# Nanobody mutations against a putative PIN-family toxin

The binder covers a largely helical surface of the target, where leucines lie among charged side chains next to a polar loop. The target is a putative PIN-family toxin component of a toxin-antitoxin system from a Poribacteria bacterium, possibly a single domain of it. All structures and binding effects here are computed, and none is measured.

Target sequence: MNEPEQRQQIYRATLDTNVFVRAIIQTDNLANELIRLWRNKYFVLVLPKMVVEELQDVVSRRSFIRKYQYPLTRATHLIDEINQRATIVEIQSSFEFCRDVSDNPLVDCAIQEKVHFLVSYDKDLLDDPELNRNLFEYGVEIIDPLVFLEKLRDAEINTYASNINID

Starting nanobody (VHH): QVKLQESGGGLVQPGESLTLSCAVSVRDFWLYIMGWYRQAPGKQREMVASISIFSFTDYLDSVKGRFTVSRDNTKNTVKLQMNSLKPEDTAIYYCNAHSLEYDDNYDYWGQGTQVTVSS

Structure prediction before any mutation:
Amino acid sequence: MNEPEQRQQIYRATLDTNVFVRAIIQTDNLANELIRLWRNKYFVLVLPKMVVEELQDVVSRRSFIRKYQYPLTRATHLIDEINQRATIVEIQSSFEFCRDVSDNPLVDCAIQEKVHFLVSYDKDLLDDPELNRNLFEYGVEIIDPLVFLEKLRDAEINTYASNINID
Amino acid sequence: QVKLQESGGGLVQPGESLTLSCAVSVRDFWLYIMGWYRQAPGKQREMVASISIFSFTDYLDSVKGRFTVSRDNTKNTVKLQMNSLKPEDTAIYYCNAHSLEYDDNYDYWGQGTQVTVSS
């Protein structure tokens, strides 16, 4: 049966904390569109527990709320959705591939859970050739959110073509 | 620069239908959230319908079920099908394009097209 394999364009992705932070501090941006796509099951969101904890810590800081002027309820609603609907995992081992040790849980999760993409705005992850080479050997690509959006669009186009193209 | 051209407005009787169209001259149209807004005399401009890059739609409550927004990424157009029109729908209707290419979330507007639903 190939419906799950035809839906191989149904990607599994780990999103860096900075994607969620952007979606919280400003509406109607690219990050918010990715969150909407996740809510509508266009991809499977897989996160290490430590990223969820980091997100909650950052967006609940009073100084951060005052700086970016977002309602705390927007942040708590998203975090509740993540806790209820995302695949949240404990890291079993560390590969220690990252220059910044604090990024290792993100990378370790992506490898352990065999995601297709690790999605981040962080150029230290995007532009690290050795890290990218290492993750490629595990079948994981590090991409920015715009590239991920393009992947999701391309997968949707292929799904649509399959559903209506009978002849 | 992004240019938006609305068309399809006019004078109709209550209960009739109109289709508004917006042609958008832009390179990567698929990266724009498109919307229809309206402004009646003496009132603030309000969102009527929006359609995201994956065609998720949102509607003003008073038009839900009567209006349908759609987009064609091969023709760079967005359309608003307006059924069961009421005098309350009389307004200038504006096409809006909201870019996802920029962190600043730029908005672009058309010049508007008049829709008048007579008594």

Numbering runs sequentially along each chain, without an antibody scheme. Mutations are in the binder, and each mutant is built on and compared with the reference, the best design so far.

## 1. Position 56

After F to R at position 56, the binder is predicted to hold the target far more loosely than the reference does. In CDR2, F56 lies against target R36, L37, N40 and Y42, whereas the mutant has no reliable placement. Arginine probably suits this site poorly, bringing positive charge beside R36.

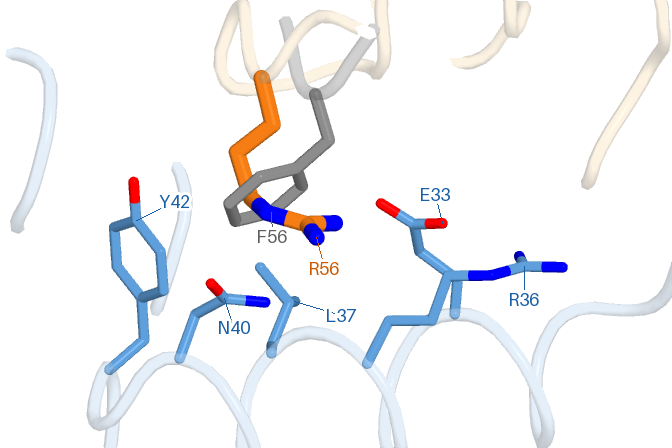
F to R at position 56 near target R36, L37 and Y42, with the old side chain gray, the new one orange and target residues blue. The close-ups each come from a single predicted structure, whose polar contacts are dashed; the text counts only contacts that most of the models share.

## 2. Positions 54 and 56

F to I at position 54 with F to M at position 56 is computed to be strongly unfavorable for binding. F54, also in CDR2, contacts target L37, Y42, L152, R153 and E156. With both rings gone, no dependable complex emerges, suggesting that hydrophobic character alone is insufficient.

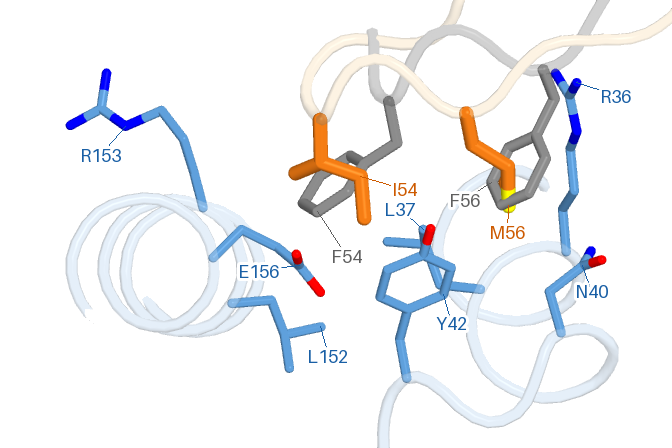
F to I at position 54 and F to M at position 56, with target L37, Y42 and R153.

## 3. Position 33

According to the prediction, the I to P mutant at position 33 binds far worse than the reference. The binder's I33, in CDR1, only grazes target E33, so that contact hardly explains the mutant's uncertain placement. Proline may distort the supporting backbone.

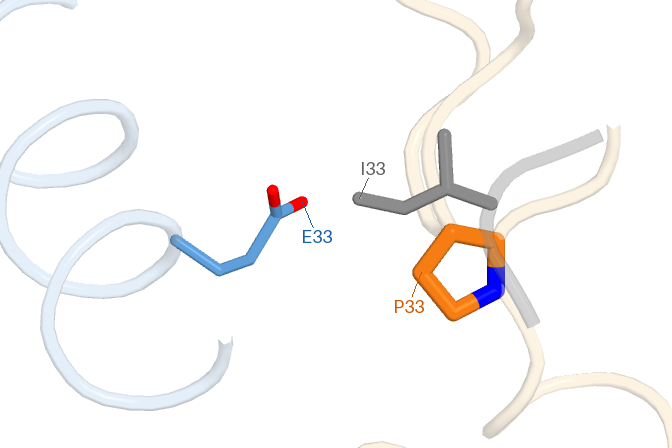
I to P at position 33, with target E33.

## 4. Positions 54 and 103

With F to L at position 54 and D to N at position 103, the modelled hold is much looser. Leucine keeps most of the ring's partners but misses target L152, while CDR3 position 103 loses its salt bridge to target R22. Elsewhere in CDR3, H98 loses a hydrogen bond to the target's D28 backbone. New contacts from binder S99 and Y102 apparently cannot compensate.

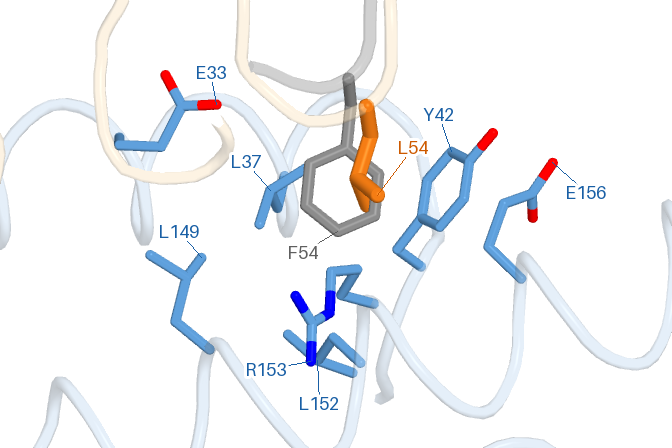
F to L at position 54, with target L37, L152 and R153.

## 5. Position 100

The predicted effect of L to T at position 100 is unfavorable. This CDR3 leucine rests on target N29, L30 and E33. Threonine adds a backbone hydrogen bond with L30 but no longer reaches E33, and binder D58 loses its salt bridge to target R36. The longer nonpolar side chain seems to fill the site better.

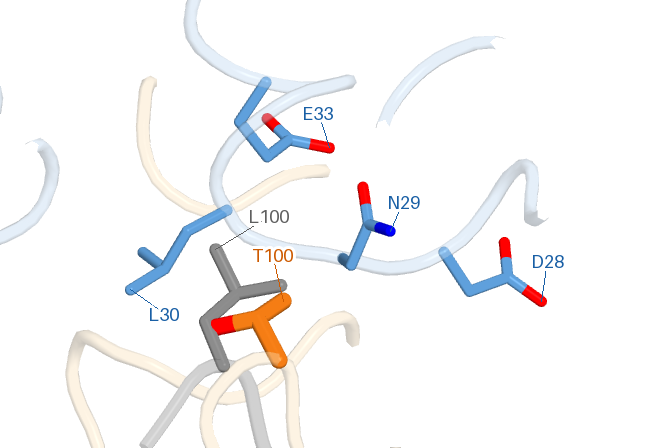
L to T at position 100, with target N29, L30 and E33.

## 6. Positions 56, 103 and 105

The mutant with F to Y at position 56, D to N at position 103 and N to S at position 105 is predicted to bind far worse. It adds a hydroxyl to a packed ring, removes the charge facing target R22, and shortens a CDR3 residue that skims target Q26, D28 and N29. Its placement is too uncertain to separate these effects.

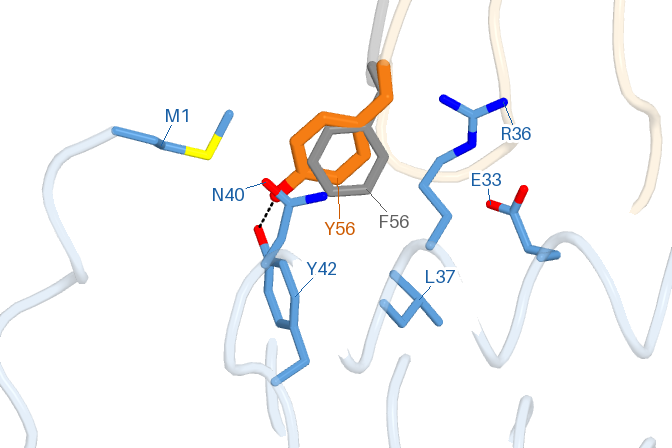
F to Y at position 56, with target R36, L37 and Y42.

## 7. Positions 100 and 105

After L to K at position 100 and N to T at position 105, the expected grip is far weaker, and no credible pose is found. Charge where leucine meets target L30 is a plausible cause, although the peripheral threonine may contribute.

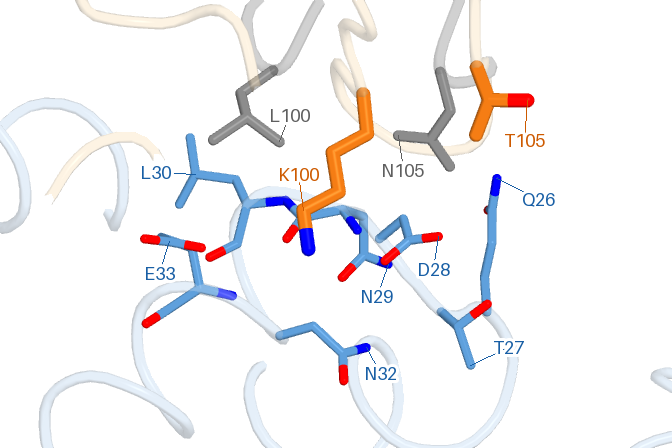
L to K at position 100 and N to T at position 105, laid onto the earlier design's pose near target N29, L30 and E33.

## 8. Positions 56 and 103

For F to Y at position 56 with D to N at position 103, the computed verdict is strongly unfavorable. Placement is again unreliable, so mutant 6 does not need its serine to fare badly. Since mutant 4 retains a pose with N103, suspicion falls on the tyrosine, which is never tested alone.

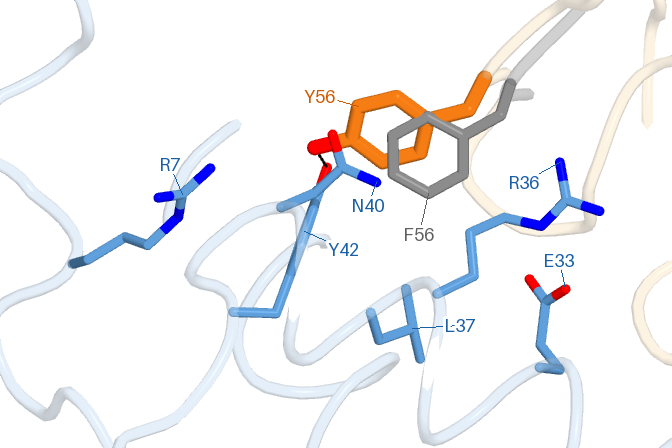
F to Y at position 56, with target R36, N40 and Y42.

## 9. Positions 52, 54 and 100

The prediction has S to R at position 52, F to S at position 54 and L to A at position 100 together binding far worse. In CDR2, S52 hydrogen-bonds to target E33. Arginine forms salt bridges with target D28 and E33 but approaches the like-charged R36. S54 hydrogen-bonds to E33 yet keeps only L37 of the ring's partners, and A100 makes just a backbone bond with L30. The new polar contacts appear not to replace the lost packing.

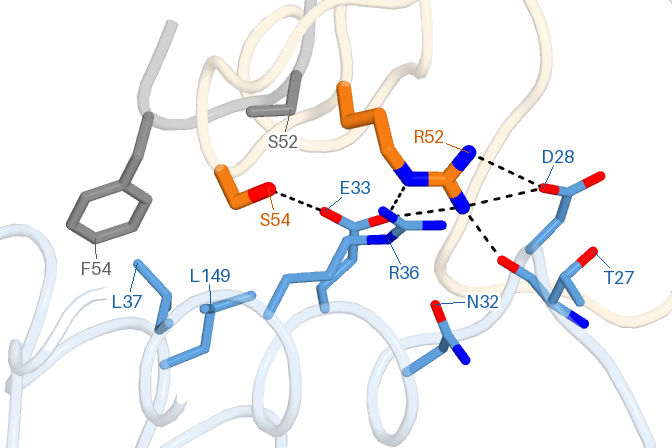
S to R at position 52 and F to S at position 54, with target D28, E33, R36 and L37.

## 10. Positions 54 and 56

With F to W at position 54 and F to Q at position 56, the binder is modelled to hold on far more loosely. One ring grows and the other becomes a polar amide, both beside target L37. Without a trustworthy pose, crowding cannot be distinguished from lost packing.

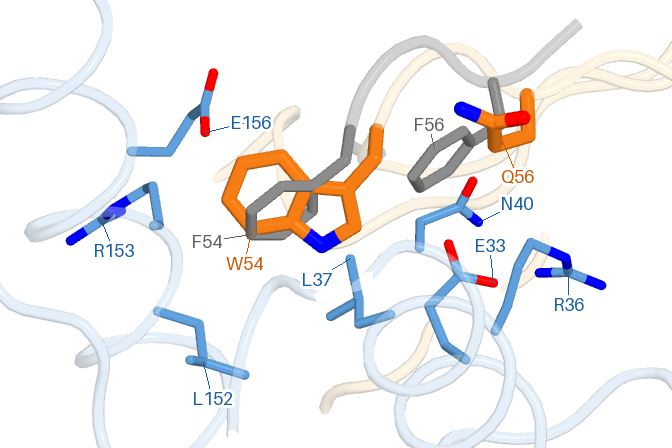
F to W at position 54 and F to Q at position 56, with target R36, L37 and R153.

## 11. Position 53

I to P at position 53 is computed to be favorable, and this mutant becomes the reference. The CDR2 proline keeps isoleucine's contact with target E33 but gives up L149. Neighboring F54 shifts from target Y42 and E156 onto E33, gaining a backbone hydrogen bond. Binder I33 now meets target D28, while the salt bridge from D58 to target R36 disappears. Proline may hold the loop in a shape that suits E33.

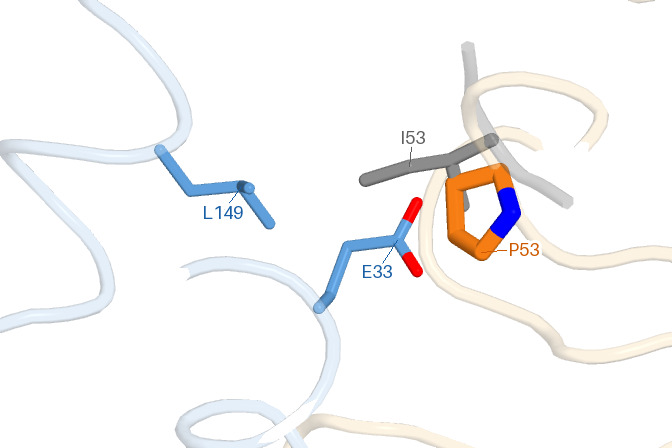
I to P at position 53, with target E33 and L149.

## 12. Position 56

In the prediction, the F to W mutant at position 56 binds far worse than the new reference. Tryptophan keeps target R36 and N40 and reaches Y42, but loses E33 and L37. F54 also loses its hold on E33, and L100 leaves target L30. The larger ring probably displaces the binder.

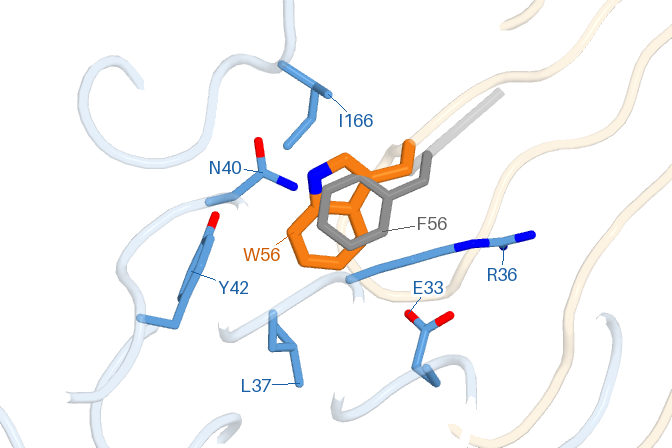
F to W at position 56, with target E33, L37 and Y42.

## 13. Position 104

After D to G at position 104, the predicted hold is about as tight as before, and the reference stays. Neither residue makes a lasting target contact from this CDR3 position. F54 regains target Y42 without evident benefit.

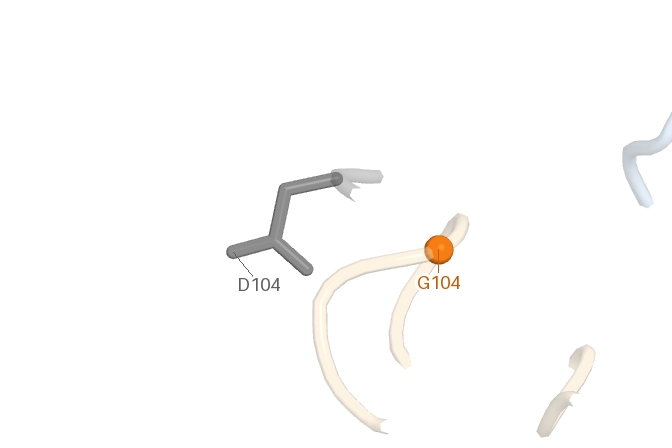
D to G at position 104, with no target residue close enough to draw.

## 14. Positions 30, 52 and 53

Combining W to N at position 30, S to Y at position 52 and P to H at position 53 is predicted to be strongly unfavorable. It removes the CDR1 ring covering target L149, E150 and R153 and enlarges both residues facing target E33. No convincing complex results, and any of the three could be responsible.

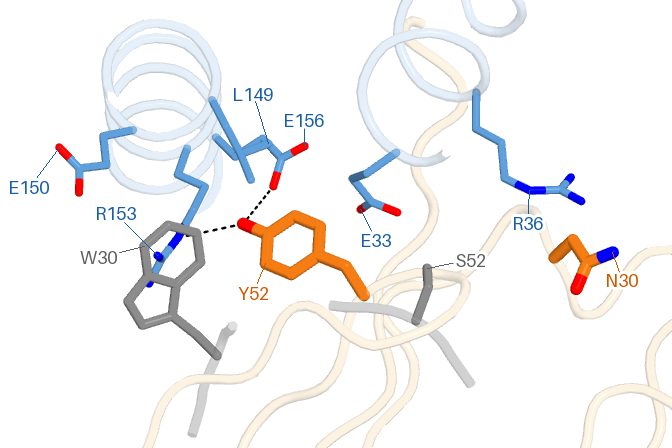
W to N at position 30 and S to Y at position 52, with target E33, L149 and R153.

## 15. Positions 101, 103 and 106

The CDR3 mutant with E to R at position 101, D to G at position 103 and Y to I at position 106 is predicted to bind better and becomes the reference. Position 101 still only brushes target L146, glycine gives up the salt bridge to target R22, and position 106 makes no stable contact either way. Binder I33 and H98 move from target D28 to N29, and F54 regains Y42. These contacts do not clearly explain the gain, but the salt bridge appears dispensable.

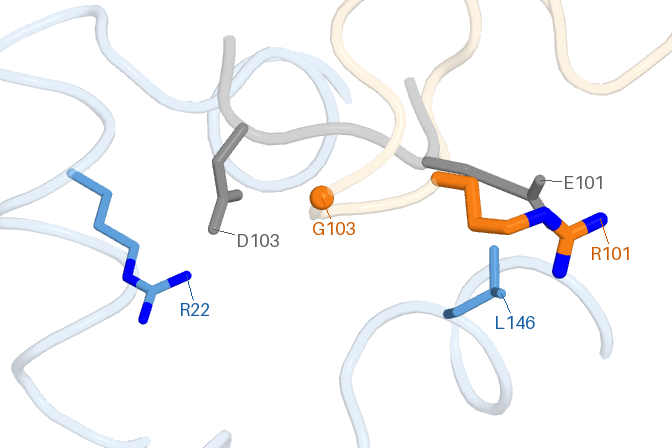
E to R at position 101 and D to G at position 103, with target R22 and L146.

## 16. Positions 98 and 99

After H to V at position 98 and S to D at position 99, the modelled hold is tighter, and both mutations are kept. Valine gives up histidine's hydrogen bond to target N29 and just grazes D28, while position 99 stays without a firm contact. Binder L31 gains packing against target L146, as does P53 against E33, and I33 returns to D28. The benefit may be indirect, through reshaping CDR3.

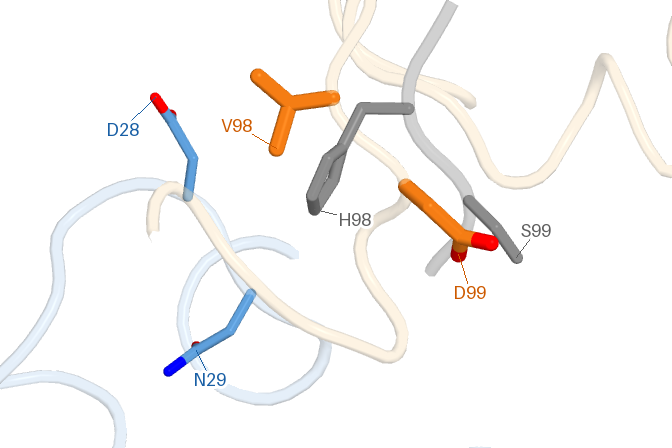
H to V at position 98 and S to D at position 99, with target D28 and N29.

## The resulting design

Mutant 16 is the best overall, with a confidently modelled interface and far better predicted binding than the start. It carries P53, V98, D99, R101, G103 and I106.

Final sequence: QVKLQESGGGLVQPGESLTLSCAVSVRDFWLYIMGWYRQAPGKQREMVASISPFSFTDYLDSVKGRFTVSRDNTKNTVKLQMNSLKPEDTAIYYCNAVDLRYGDNIDYWGQGTQVTVSS

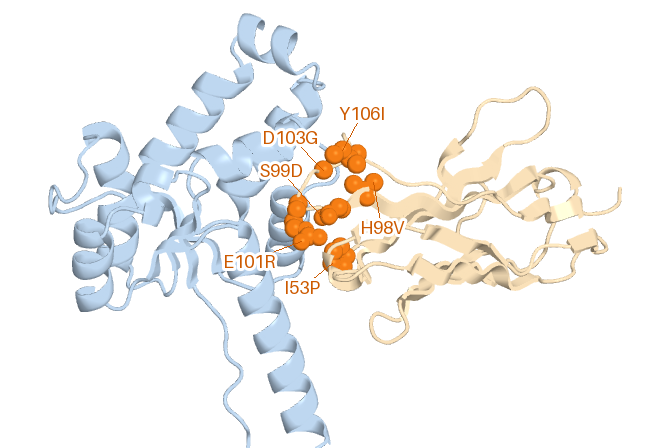
The final complex, with the target pale blue, the binder pale orange and side chains that differ from the start as orange spheres.

## What the target favors

The predictions favor nonpolar side chains across the helical surface. Binder F54 and F56 flank target L37, with F54 reaching L149, L152 and R153, and F56 reaching R36, N40 and Y42. Every mutant replacing either ring fares far worse, although only position 56 is changed alone. Binder W30 and L31 cover target L146 to R153, but their individual importance is untested.

Around target E33, the models favor a small hydrogen-bonding S52 and a rigid P53. At the polar loop, they favor leucine at position 100, against target D28, N29, L30 and E33. In the final model, binder R101 also meets L30, and D104 hydrogen-bonds to T27 and the D28 backbone, despite the nearby like charge.

The predictions argue against charge or extra bulk at position 56, proline at binder position 33, and trading packing for polar contacts. The starting salt bridges to target R22 and R36 appear expendable, since the best design has neither.